Tuning a minibinder against a Flavobacteriaceae lipocalin-like protein

The target is a lipocalin-like protein from Flavobacteriaceae, or possibly one domain of it: MSFNQSKIAELQGTYYSVENGFERWSIMELSENGIFIYKYGLSACQAEITGTYSIENNRIRFKNDKEFTKEYLESERESLVKLDSTFAGIEIPIYPDLSLTEWKIKKNSIKPISEIDSGCITEKGKHIKR

The starting binder has 69 residues: MKFFLNGREISPHFNRVWHHAFRIVKEDPSPEGVEEAREALRRIARKLGSITPEEVEREIEVIKRAVAQ

Predicted complex (target, then binder):
């Protein structure tokens, strides 16, 4: 087992947020093959974001899949307006781009170094492995 | 990117209008603002057909409580 595979094997797993406000939650799933799934929610403001992660200097770095680009979000907005033009003036929500932050690694927990803004929640807290 | 309501996958359109409704109530929590937000959610739910009127009313109550926190 390589050094990188050993570090991933120790880190991989599912981490749950511990300091939640009203009905808010977030979950970071880190797979052994370097894939992440970040799940978060406040009722219908609930989404999954996927991509890849790597470990460097005891930090987790992320790269979101391409489908989270501004071009994709704008195309979806245009589709909404075509469905019902009364929505022409609505703003595109802010969705998390995990590449803009790093997460710190502790024994059984991980934590973003800076806040993650999802438009309806702001996440900066510890996530504990279960 | 996938969007959900209570674990059920939903249209991105509902998620986007939900954010819009949230902002309306945040900026104007009076009954008038709440009604504007409710109408937006009702309108998109009717267009999609996959979101029930009961679910729309639940989301409005969630928004009101989330804004009041």
């Amino acid at each position: 087992m390589s050094f990188n595979q050993s570090k991933i094997a120790e880190l991989q797993g599912t981490y749950y947020s511990v300091e939640n406000g009203f009905e808010r939650w977030s979950i970071m799933e880190l797979s052994e093959n370097g894939i992440f799934i970040y799940k978060y929610g406040l009722s219908a403001c609930q989404a999954e974001i996927t991509g890849t992660y790597s470990i460097e200097n005891n930090r987790i770095r992320f790269k979101n899949d391409k489908e989270f680009t501004k071009e994709y979000l704008e195309s979806e907005r245009e589709s909404l307006v075509k469905l019902d033009s009364t929505f022409a003036g609505i703003e595109i929500p802010i969705y998390p781009d995990l590449s803009l932050t790093e997460w710190k690694i502790k024994k059984n927990s991980i934590k973003p170094i800076s806040e993650i803004d999802s438009g309806c929640i702001t996440e900066k807290g510890k996530h504990i492995k279960r | 990117m996938k969007f959900f309501l209570n674990g059920r996958e939903i249209s991105p359109h509902f998620n986007r209008v939900w954010h819009h409704a949230f902002r309306i109530v945040k900026e104007d929590p009076s009954p008038e603002g709440v009604e504007e937000a409710r109408e937006a959610l009702r309108r998109i739910a009717r267009k999609l057909g996959s979101i029930t009127p009961e679910e729309v009313e639940r989301e409005i109550e969630v928004i009101k409580r989330a804004v009041a926190q």

The target site includes a strand-and-loop stretch from L42 to E48 and a hydrophobic patch around L80, L83 and F87, with acidic E76, D84 and E91 nearby. The binder meets it with an N-terminal loop and three helices.

Structures and outcomes here are computed rather than measured, reflecting how a prediction model rates each interface. Each variant mutates the template, the best binder so far, and is compared with it.

Problem: What do H13L, N15M, H19T and H20V do in helix 1?

Solution: The predicted effect is strongly negative. Position 15 loses hydrogen bonds to target A44 and Y95, while position 19 trades target C45, P93 and Y95 for G119. Either loss may matter, but neither is isolated.

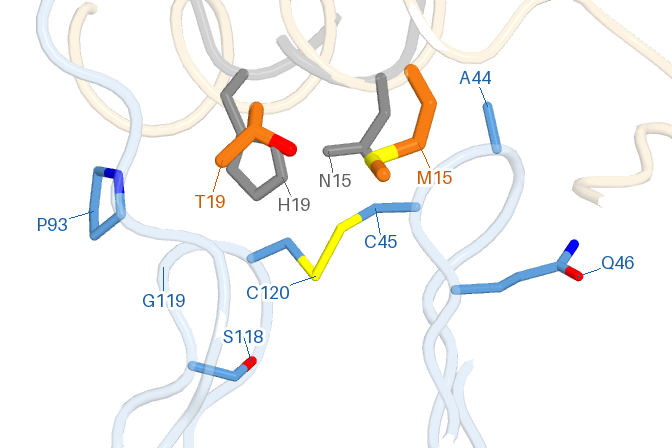
H19T and N15M near target A44, C45 and P93, with old side chains gray, new ones orange and target residues blue. The close-ups each come from a single predicted structure, whose polar contacts are dashed; some don't hold up in repeat predictions, and the text doesn't count them.

Problem: How does N15L fare alone?

Solution: It ranks worse. Leucine rests against target C45 and Q46 but cannot make asparagine's side-chain hydrogen bonds. The binder's loop also loses backbone pairing with target E48, so the cost may be partly indirect.

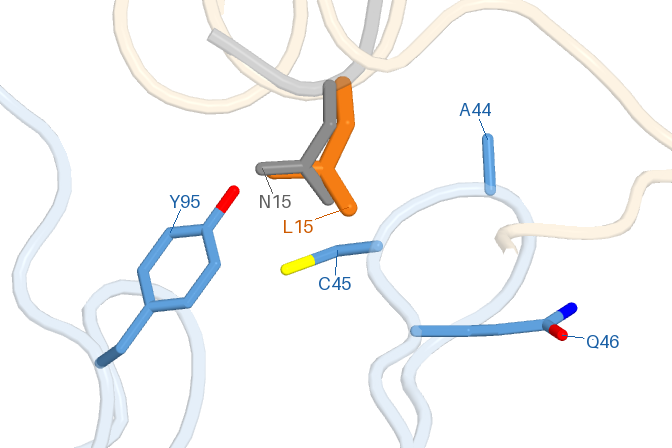
N15L beside target A44, C45, Q46 and Y95.

Problem: What follows from W18F in helix 1?

Solution: It is predicted to be tolerated, and the template stays. The smaller ring gives up target L42 but keeps A44, C45 and C120, suggesting that tryptophan's full bulk is unnecessary.

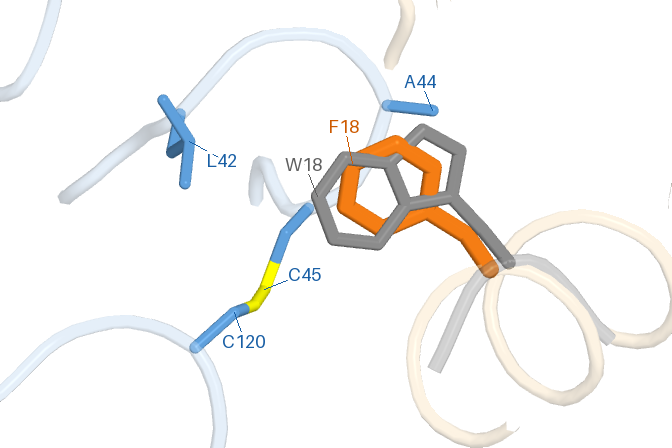
W18F among target L42, A44, C45 and C120.

Problem: What about F4H and L5A in the loop, H19W in helix 1 and I44Y in helix 2?

Solution: The variant ranks far worse. The model cannot place it reliably, so its contacts are unknown. Tryptophan might crowd the space binder H19 occupies against target C45 and P93, though any of the mutations could contribute.

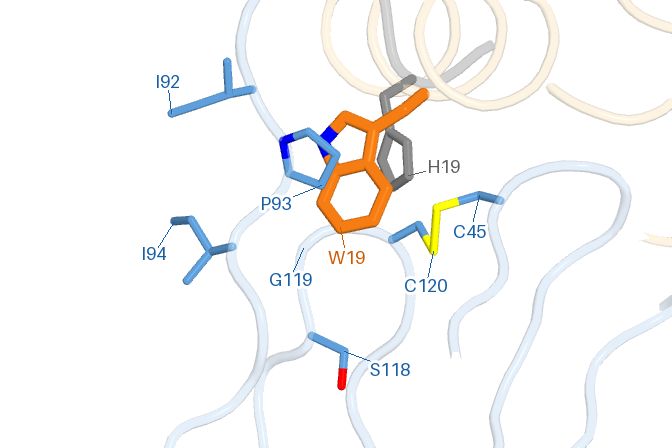
H19W with target C45, P93 and C120.

Problem: How do K2I in the loop, H20N in helix 1 and A40I in helix 2 combine?

Solution: They are expected to reduce affinity. Binder N20 adds a hydrogen bond to the target E91 backbone, but position 2 stops pairing with target E48, and position 40 still only grazes target F87. A loosened loop may outweigh the gain.

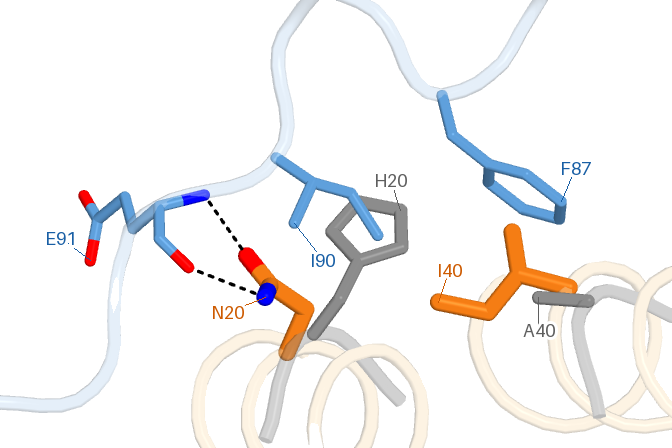
H20N and A40I near target F87, I90 and E91.

Problem: Does L5F in the loop change the ranking?

Solution: It ranks about the same and is not kept. Phenylalanine reaches target S43 as well as A44, but binder F14 and N15 lose contacts with that alanine, perhaps cancelling the benefit.

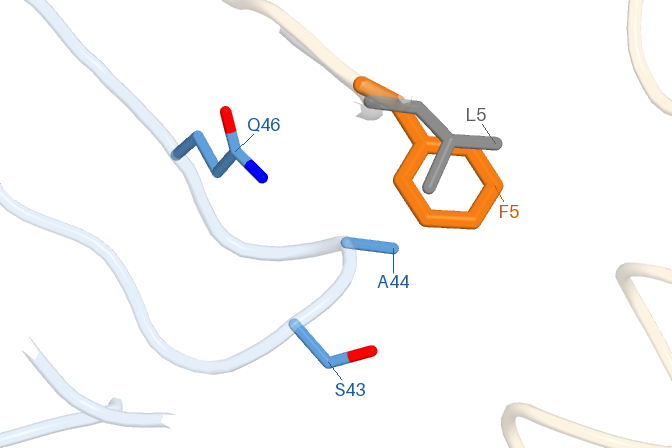
L5F beside target S43, A44 and Q46.

Problem: What does G7Q do further along the loop?

Solution: It is predicted to be advantageous and enters the template. Glycine brushes target Q46, whereas glutamine has no consistent partner. Binder M1 shifts toward target E48 and Y72, but the contacts offer no clear explanation.

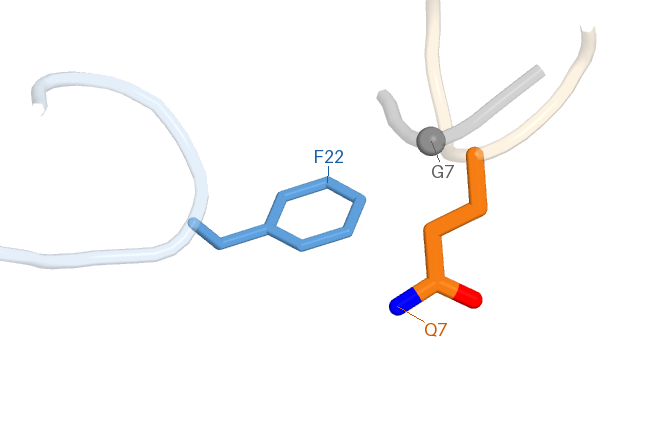
G7Q near target F22, with the old binder laid onto the new pose.

Problem: What comes of N6R in the loop, N15P and W18S in helix 1, and V62I in helix 3?

Solution: The variant ranks better and becomes the template. Binder R6 gains target F22, binder I62 exchanges target S43 for E23, and the small serine at 18 still touches target A44 and C45. Binder P15 meets target Q46 without asparagine's hydrogen bonds, so those appear dispensable here. Proline often suits a helix's first turn, though no single mutation can take the credit.

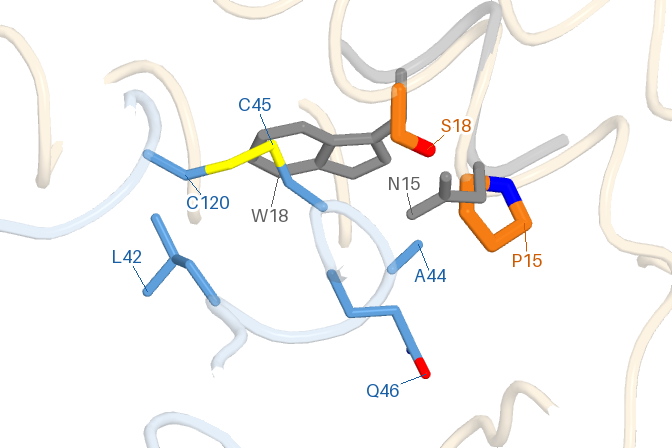
W18S and N15P near target A44, C45 and Q46.

Problem: How does Q7S in the loop fare with H13L, S18Y and R23K in helix 1?

Solution: This is expected to be a weaker binder. Lysine preserves the salt bridge to target E91 and tyrosine adds target S43, but leucine forfeits histidine's hydrogen bond to target E76. That lost polar contact is one plausible cause.

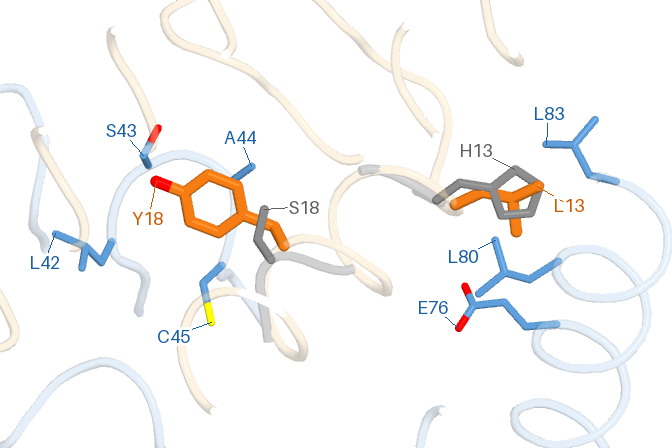
H13L and S18Y with target S43, A44, E76 and L80.

Problem: What happens with I10Y in the loop, P15S and R23Y in helix 1, and E59Y in helix 3?

Solution: The set is predicted to be severely damaging. Despite new packing, position 23 loses its salt bridge to target E91, and position 59 its hydrogen bonds to target S43 and A44. Aromatic bulk may be a poor substitute for these polar links.

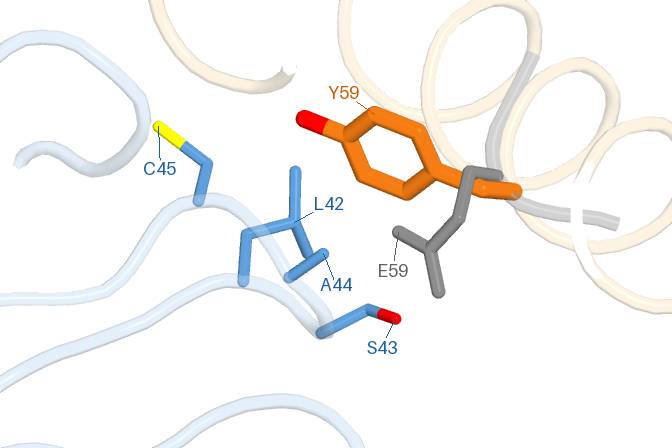
E59Y beside target S43, A44 and C45.

Problem: Where does F4L in the loop rank when joined by R43K and I44L in helix 2?

Solution: The predicted effect is neutral, leaving the template unchanged. Position 4 still bonds to target Q46 through its backbone, which needs no particular side chain. Binder K43 loses the salt bridge to target D84, but both new helix residues keep target F87.

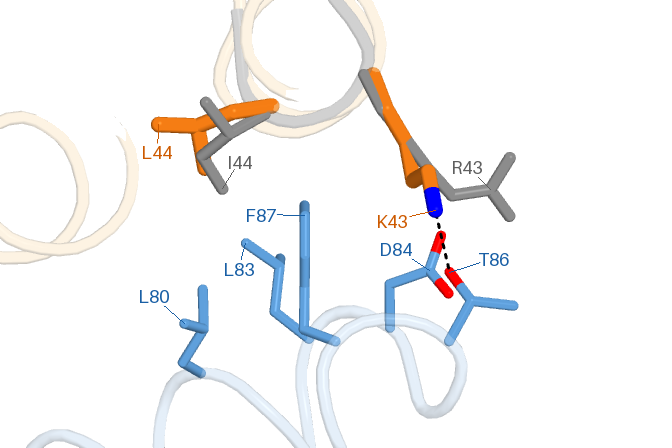
R43K and I44L near target D84, T86 and F87.

Problem: What if I44L instead accompanies the loop mutations Q7G and S50T?

Solution: They are expected to enhance affinity, and all are carried forward. Leucine keeps target F87, the restored glycine loses a contact that glutamine has by now made with target F22, and position 50 has no stable partner. The benefit may be indirect, as binder H19 now hydrogen-bonds to target Y40 and binder H13 adds a backbone bond to target E76.

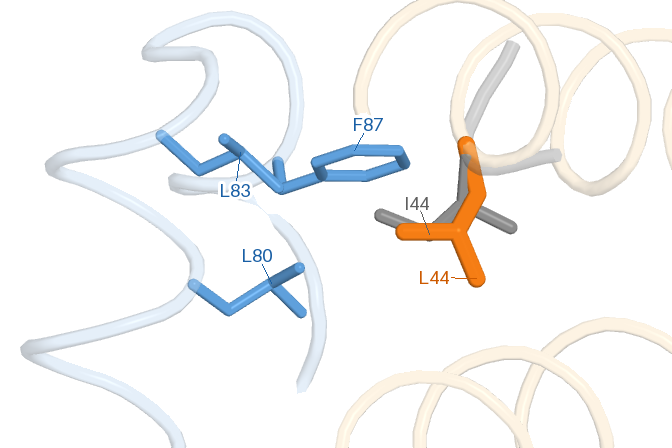
I44L with target L80, L83 and F87.

Problem: What is the effect of S18A in helix 1?

Solution: It ranks about level and is not adopted. Alanine touches target A44 and C45 just as serine does, so the hydroxyl appears to add little.

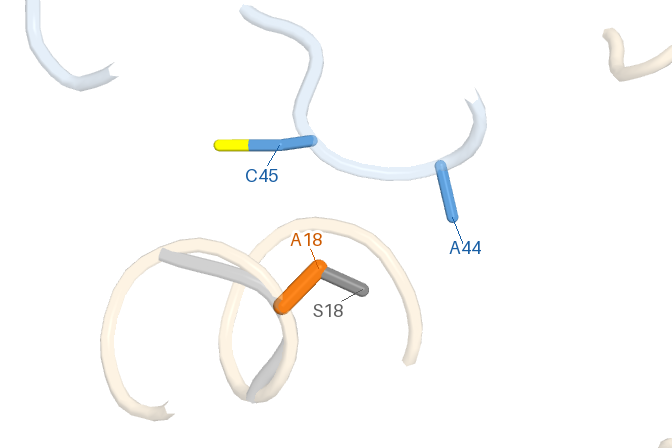
S18A beside target A44 and C45.

Problem: How do P12K in helix 1 and A40F and L44I in helix 2 fare?

Solution: The predicted effect is negative. Binder F40 reaches target T86 and F87, while position 44 moves from target F87 to D84. Position 12 stays peripheral, but neighbouring H13 loses its hydrogen bonds to target E76, which may contribute.

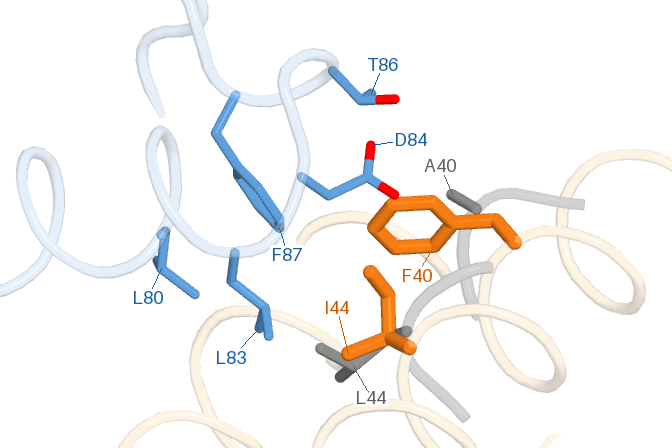
L44I and A40F near target D84, T86 and F87.

Problem: What does H19Q do in helix 1?

Solution: It is predicted to be tolerated, without displacing the template. Glutamine retains target C45 and P93 and hydrogen-bonds to the target Q46 backbone instead of Y40. A polar residue of similar reach seems able to stand in.

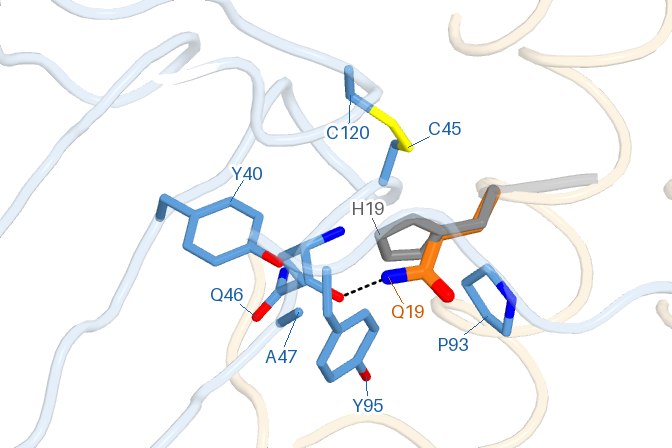
H19Q among target Y40, C45, Q46 and P93.

Problem: What results from H13N, H20R and F22R in helix 1, with I62T in helix 3?

Solution: This is expected to be a much weaker binder, and the model settles on no dependable arrangement. In the template, binder F22 and I62 both lean on target L42, while the two histidines engage target E76 and I90. Putting charged or polar groups against nonpolar surface may be costly, but the new contacts are unknown and no one mutation can be blamed.

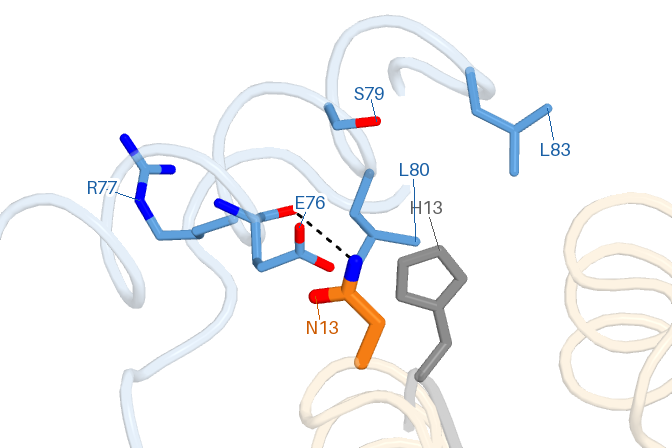
H13N near target E76, S79 and L80.

Problem: And F4V in the loop, with S18W and H19L in helix 1?

Solution: The variant ranks worse. Valine keeps the backbone bond to target Q46, and tryptophan adds target L42 and S43. Leucine touches target C45 and P93 but loses the bond to Y40 and, unlike glutamine, offers no replacement, a possible reason for the drop.

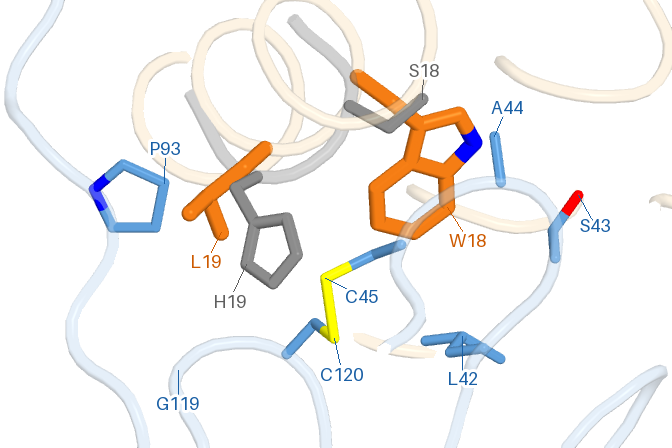
H19L and S18W near target L42, S43, C45 and P93.

Problem: What does M1Y do at the binder's N-terminus?

Solution: It is predicted to be damaging. Tyrosine keeps methionine's contacts with target F68 and Y72 and hydrogen-bonds to the target E48 backbone. Further away, binder H19 loses target Y40 and Q46, suggesting that the larger ring nudges the binder out of position.

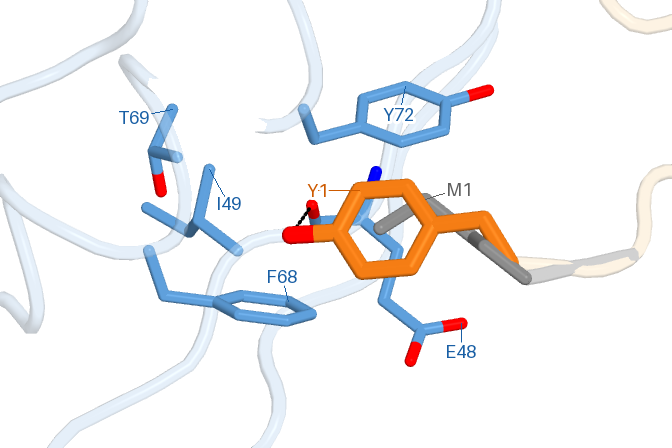
M1Y beside target E48, F68 and Y72.

The best design overall carries N6R, N15P, W18S, I44L, S50T and V62I, and ranks far better than the start, with a confidently predicted interface: MKFFLRGREISPHFPRVSHHAFRIVKEDPSPEGVEEAREALRRLARKLGTITPEEVEREIEIIKRAVAQ

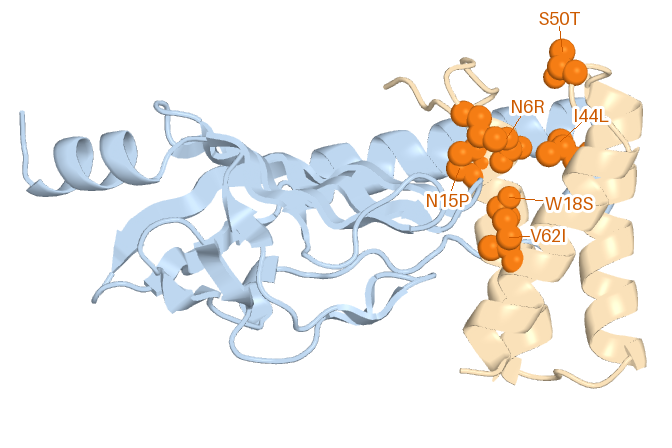
The final complex, with the target pale blue, the binder pale orange and side chains that differ from the start as orange spheres.

The predictions favor an interface centred on binder helix 1. Position 19 suits histidine or glutamine, which can pack against target C45 and P93 while hydrogen-bonding nearby. Variants with threonine, leucine or tryptophan there rank lower, though each has other mutations too. The best design also pairs binder H13 and R16 with target E76, and binder R23 with target E91. Position 18 accepts small or aromatic side chains depending on context, and position 15 accommodates asparagine or proline, whereas leucine is disfavored.

Around this centre, the predictions favor hydrophobic side chains at binder positions 17 and 44 against target F87, and at 22 and 62 against target L42. Binder E59 supplies hydrogen bonds to target S43 and A44, and the N-terminal loop lies along target Q46 to E48, with methionine preferred over tyrosine at its tip. Above all, they argue against trading polar links for bulk, since extra packing repeatedly fails to raise the ranking when hydrogen bonds or salt bridges are lost.